Side-chain replacements in a minibinder against a cupin type-2 domain-containing protein

The target was a cupin type-2 domain-containing protein from Synechococcales.

Target sequence: MLPRIIHPEQLQGYRFNDQDHCFLALLSSPADGDDDRGSGEAVSLFLEIHDPCDRVPLHTHHHSAEFYFVLRGTVIFHIEERSITANTGDFVVVPADAIHDFENPGPDRLYLLTVLNRDEGFSETLRRGVPTALEPEDLEVLRSL

Starting binder sequence: LKGYNVFEMRQKLPDGLILEVFIVKLRNGAIVVYPIYYPPNDEDKRKERVKKLEKVIEEEEKQ

Computed backbone of the complex, before any changes:
Amino acid sequence: MLPRIIHPEQLQGYRFNDQDHCFLALLSSPADGDDDRGSGEAVSLFLEIHDPCDRVPLHTHHHSAEFYFVLRGTVIFHIEERSITANTGDFVVVPADAIHDFENPGPDRLYLLTVLNRDEGFSETLRRGVPTALEPEDLEVLRSL
Amino acid sequence: LKGYNVFEMRQKLPDGLILEVFIVKLRNGAIVVYPIYYPPNDEDKRKERVKKLEKVIEEEEKQ
């Protein structure tokens, strides 16, 4: 696998449907790697931008750990029986099989860098969503980081 | 990587490999993304991958 160069002004993302309050852009996915089939499923990396007061559905990843780095904003994670508040610069790990969701309490947009250590078909599902352009406001934030 | 804003994480996978993810924000605004896999005892392989990353960064900064 070679390093990928991404120009933020050319980022294309998706919403899972037209009622979704988040934008997700793939930074890396299994389709970008050629040596990951030798031992297991490849990593996926993506940018998430969540509108104020957005809450993702409760879910789990059976064979994948999720890693969240807060690029800007505040997020409340609900992992199993616990709630954890994370802020800009914090790093949160959700182990495989942990039931979780999270929410942006607002009032600003939330920017997350997310890693799935095993994609498990997530990137393919996202690509079947609604293609969505990165908004100029968000581009300005990404360039300031 | 002097002067760069760098995100880096490492995790040991169940199969024994190390996953290491680099995300580097360049001065021209571009972002370089590089996930790598290597055995925990193979520092030479890690160094080889890091040299590839450094080369790509140097080349992109010259444009």

All structures and effects on binding described here were computed, not measured in an experiment.

The first variant was I31V+R49V. Binder I31 shared a backbone hydrogen bond with target I6 and rested against P8, while binder R49 had no steady partner. The predicted effect was negative, so the starting design remained the parent sequence. V31 kept the hydrogen bond but no longer reached P8, and V49 found no partner either. These contacts did not establish a cause, and either replacement could have been responsible.

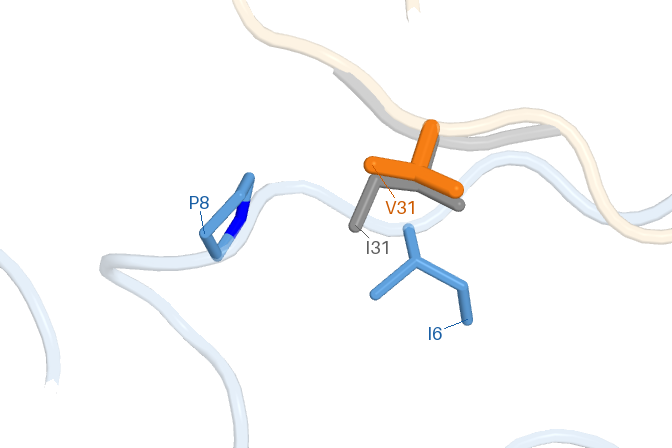
I31V beside target I6 and P8, with the old side chain gray, the new one orange and target residues blue. Dashes in these pictures mark polar contacts in a single prediction; the text counts only contacts that most of the models share.

N5K+K52I changed a loop residue that grazed target L145 and a helix residue that grazed target L2 and P3. Predicted affinity was higher, and this became the parent sequence. Binder K5 now lay against L145 and I52 against P3, while binder D15 gained a salt bridge to target R37. Isoleucine plausibly suited the nonpolar proline ring, but its contribution was not isolated.

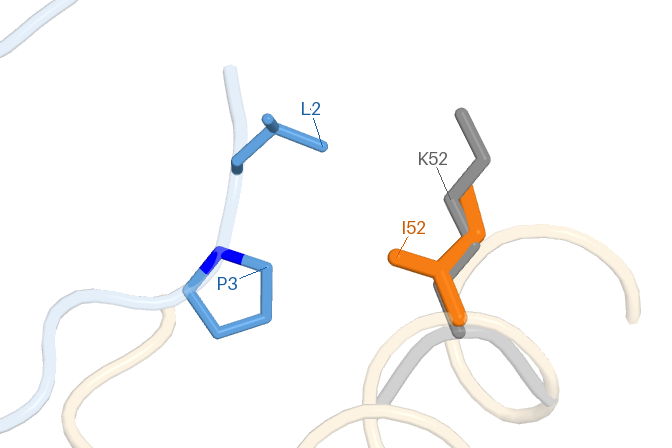
K52I with target L2 and P3.

In M9L+I23V, the original methionine touched target F67, F91 and V115, and the isoleucine touched target L45 and L113. The modelled interaction was about as strong as before, and the parent sequence was kept. Binder L9 lost F91 and V23 lost L45, but binder F7 and V33 picked up those respective contacts, perhaps compensating.

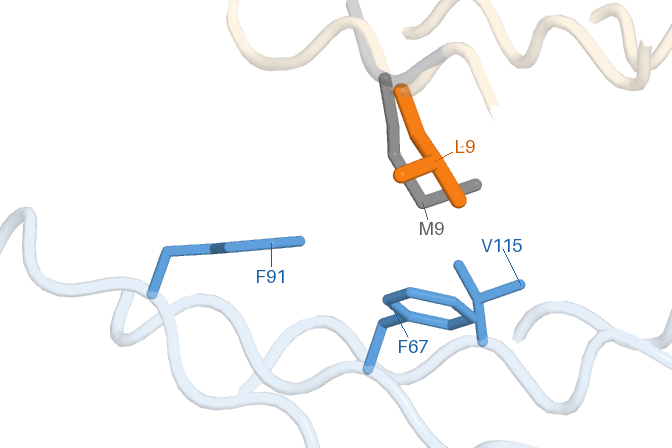
M9L among target F67, F91 and V115.

F7I+V32Q replaced a ring lying against target F69 and L113 and a valine at the fringe of target P3, R4 and I5. The predicted effect was strongly negative, and the pair was discarded. The binder could not be placed reliably on the target, so no contacts were available to explain the result.

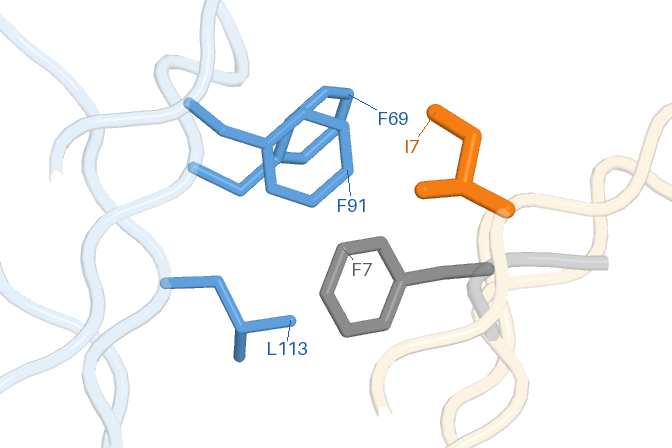
F7I with target F69, F91 and L113.

Next came A30M+V33A, both in the binder's third strand. Binder A30 skimmed target residues I5 to P8, while binder V33 paired with the backbone of target R4 and touched L27. Predicted affinity was essentially unchanged, and neither replacement was retained. M30 settled against target I5 and H7, and A33 kept both of valine's contacts. Backbone pairing needs no particular side-chain atoms, which may explain the tolerance of alanine.

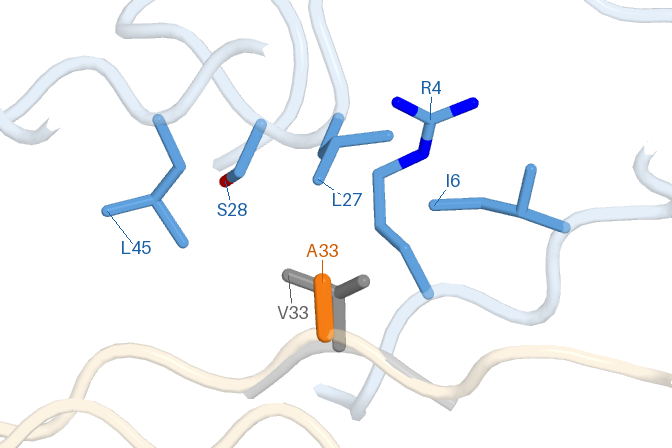
V33A near target R4, I6, L27, S28 and L45.

K25M+I31G altered the lysine that hydrogen-bonded to the backbone of target R143 and L145, and the isoleucine contacting target I6 and P8. The predicted effect was neutral, leaving the parent sequence in place. M25 leaned on L145, and G31 kept only the backbone bond to I6. New contacts, including binder F7 with target L71, may have offset the losses.

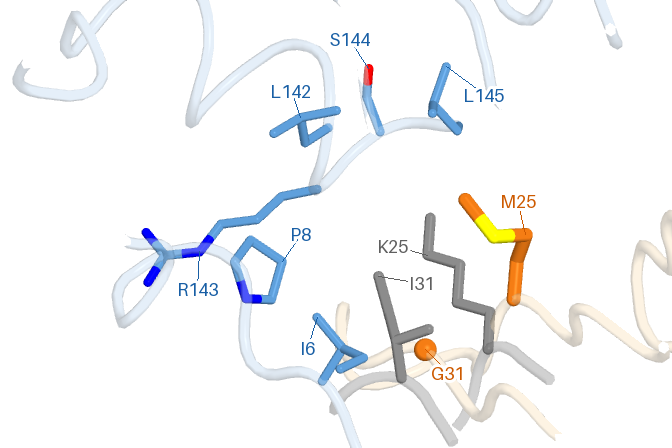
I31G and K25M with target I6, P8 and L142 to L145.

Before K5Q+I23G, binder K5 touched target L145, and binder I23 touched target L45 and L113. The modelled interaction held roughly steady, and the parent sequence stayed. Q5 still reached L145, whereas G23 had no lasting contact. The contacts did not explain why removing a whole nonpolar side chain appeared to cost so little.

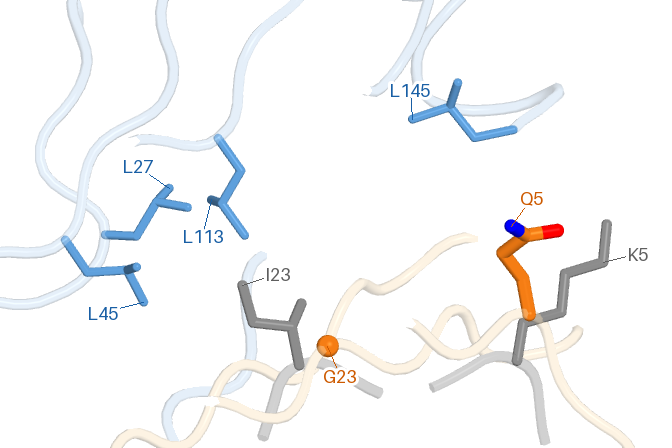
K5Q and I23G with target L27, L45, L113 and L145.

F7V+L13Q changed two residues of the binder's first strand, the ring on target F69 and L113 and a leucine on target N117. Predicted affinity stayed about level, and the pair was not carried forward. V7 retained only F69, while Q13 hydrogen-bonded to N117. Matching one amide with another may have balanced the reduced packing.

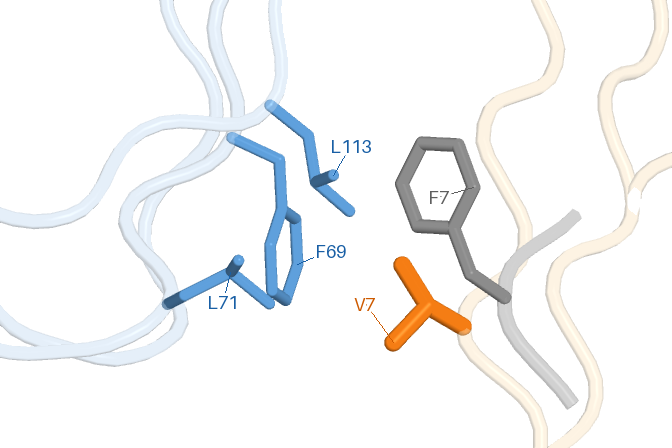
F7V beside target F69, L71 and L113.

L19F+L53R replaced two leucines, the first against target V43 and the second against target P3. The modelled interaction became much weaker, and the variant was dropped. F19 still met V43, but R53 hardly reached P3, and binder P35 lost its own contact with V43. Crowding by the ring, a charge at a nonpolar helix position, or both could have been the cause.

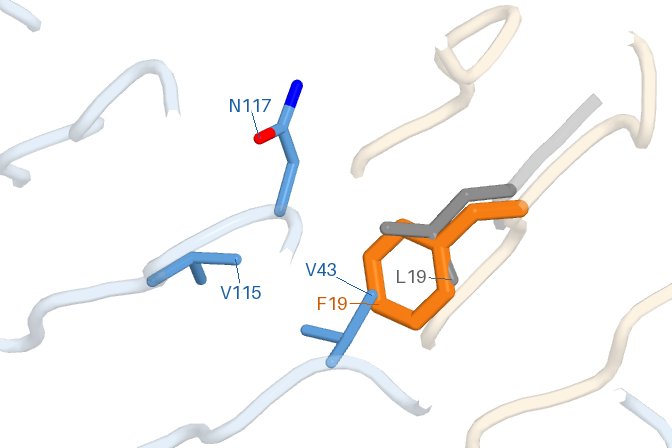
L19F with target V43, V115 and N117.

In K5R+V56P, the old lysine lay on target L145 and the valine on target P3 and I5. Predicted affinity was lower, so the parent sequence stood. Binder R5 kept L145, but P56 lost target I5. Proline lacks the backbone hydrogen that helps hold a helix together, so it may also have disturbed the binder's helix.

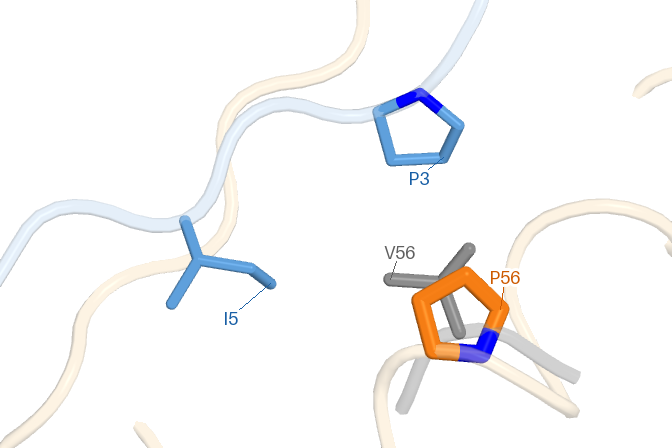
V56P next to target P3 and I5.

K25P+Y37K followed. Binder K25 hydrogen-bonded to the backbone of target R143 and L145, while binder Y37 lay against target R37 and V43 and bonded to the V43 backbone. The predicted effect was close to neutral, and the parent sequence was unchanged. P25 rested on L145, and binder K37 lay along target G40 and E41, hydrogen-bonding to the G40 backbone and to target N117. These new bonds may have made up for those lost, which included the salt bridge from binder D15 to target R37.

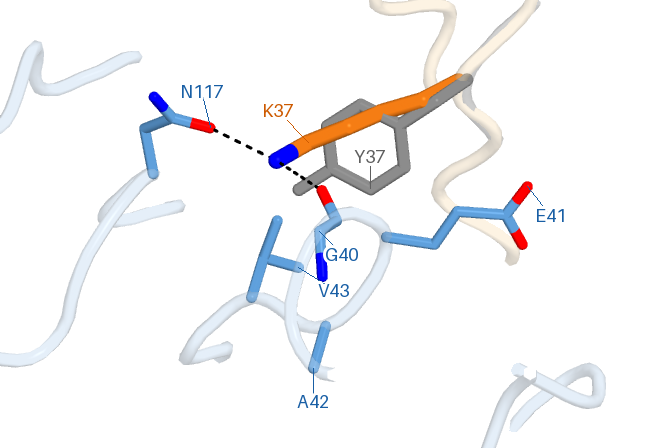
Y37K with target G40 to V43 and N117, with the old binder overlaid on the new pose.

L19W+A30G exchanged the leucine on target V43 and the alanine loosely adjoining target I5 to P8. The pair had a negative predicted effect and was set aside. W19 reached target V115 as well as V43, yet binder L13 lost target N117 and binder I23 lost target L45. The bulky ring may have displaced its neighbors, though glycine could also have loosened its strand.

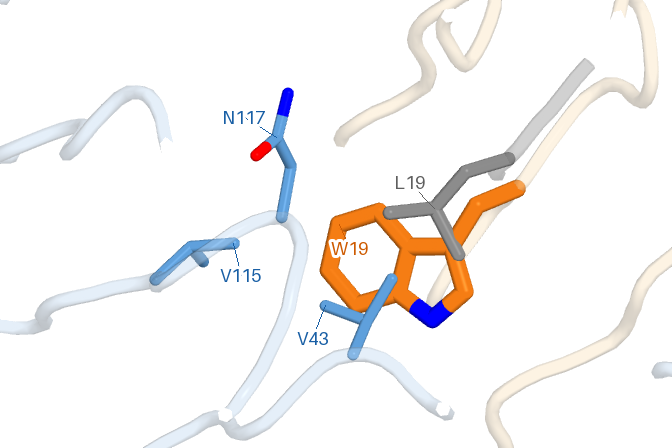
L19W with target V43, V115 and N117.

F7H+R49N involved the ring on target F69 and L113 and an arginine that, in this parent sequence, formed a salt bridge with target D36. The modelled interaction weakened, and neither replacement was kept. Binder H7 touched only F69, and N49 had no steady partner. A more polar ring on a nonpolar patch and the missing charge pair were both plausible causes.

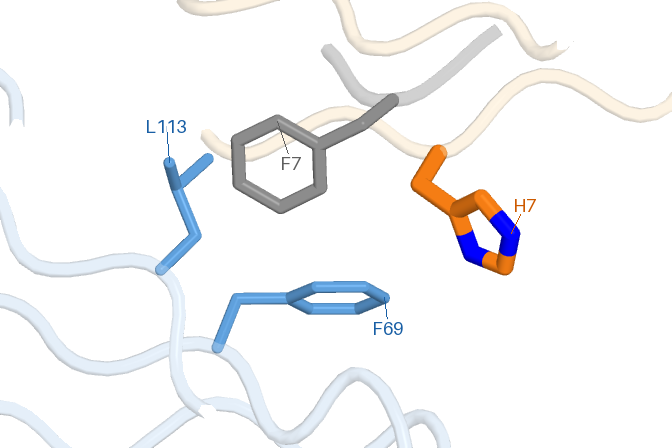
F7H beside target F69 and L113.

K5R+E60D preserved the charges of binder K5, which touched target L145, and binder E60, which touched target I5. Predicted affinity fell, and the parent sequence was retained. R5 hydrogen-bonded to the L145 backbone, while D60 lost contact, probably because aspartate was too short. Arginine could not be ruled out as a cause, since both variants containing K5R fared worse.

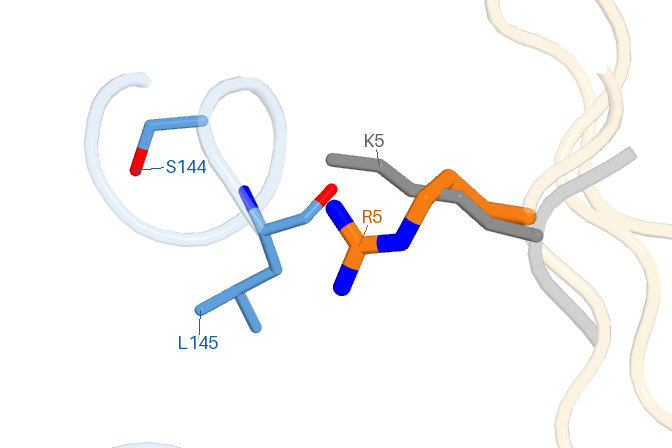
K5R with target S144 and L145.

L17I+V56L replaced a second-strand leucine resting on target R37 and the helix valine on target P3 and I5. The modelled interaction got weaker, so the pair was left behind. Binder I17 only brushed R37, whereas L56 kept both of valine's partners. Isoleucine branches closer to the backbone than leucine and may have fitted less well along the arginine, although the extra bulk at position 56 could also have mattered.

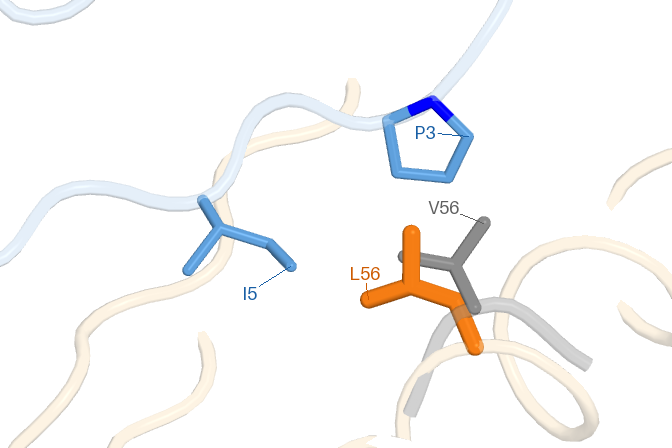
V56L next to target P3 and I5.

K25H+I31L changed the lysine bonded to the backbone of target R143 and L145, and the isoleucine that paired with target I6 and touched P8. The predicted effect was positive, and the variant became the parent sequence. Binder H25 hydrogen-bonded to the backbone of target L142 and R143 and lay against S144 and L145, while L31 kept only the backbone bond to I6. Elsewhere, binder F7 reached target L71, binder M9 reached target F69, and binder Q11 bonded to target N117. Histidine may have suited the end of the target chain by offering both hydrogen bonding and a flat packing surface, but neither replacement was tested alone.

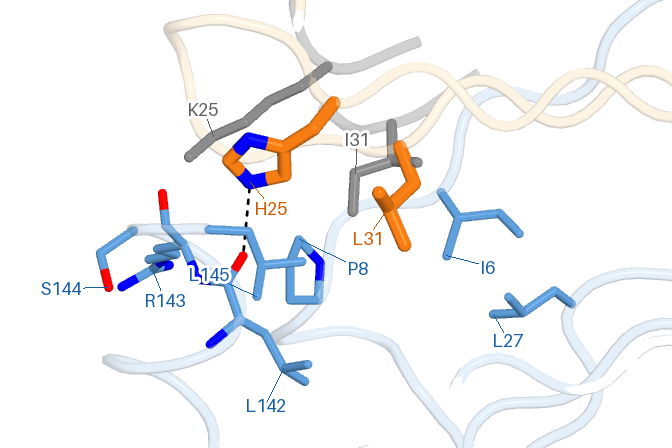
K25H and I31L with target I6, P8, L27 and L142 to L145.

The best design overall therefore carried N5K+K25H+I31L+K52I. Its predicted affinity was far higher than that of the starting design, and its interface was modelled with confidence.

Final binder sequence: LKGYKVFEMRQKLPDGLILEVFIVHLRNGALVVYPIYYPPNDEDKRKERVKILEKVIEEEEKQ

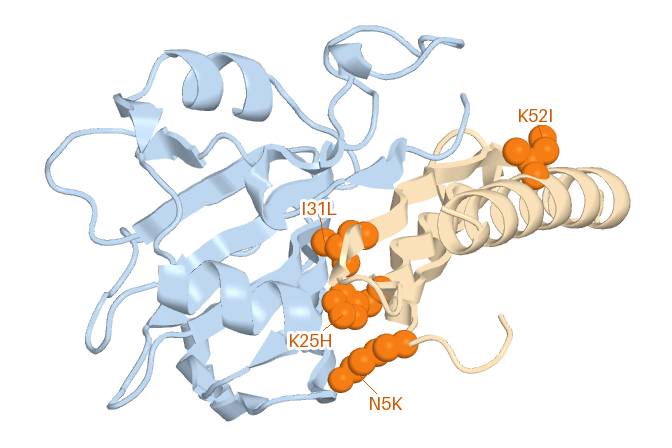
The whole final complex, with the target pale blue, the binder pale orange and the side chains that differ from the start as orange spheres.

The predictions favored a binder whose strands presented a mostly nonpolar face to this target. Binder F7 and M9 covered the patch formed by target F67, F69, L71, F91 and L113, while binder L19, V21, I23 and P35 met target V43, L45, L113 and V115. Binder positions 31 and 33 paired with the target's first strand through their backbones and accepted smaller side chains in some combinations. Nearby, binder Y34 lay on the start of the target chain, and the helix covered target P3 and I5 with aliphatic I52, L53 and V56 and the long side chain of E60.

Around that core, the predictions favored side chains able to make polar contacts: binder H25 at the target's C-terminus, Q11 at target N117, Y37 at the backbone of target V43, and D15 opposite target R37. They disfavored variants with an aromatic ring at binder position 19, isoleucine or histidine at 7, arginine at 5 or 53, proline or leucine at 56, or aspartate at 60. Because every variant changed two residues, these cautions applied to the pairs tried, and only tentatively to any single replacement.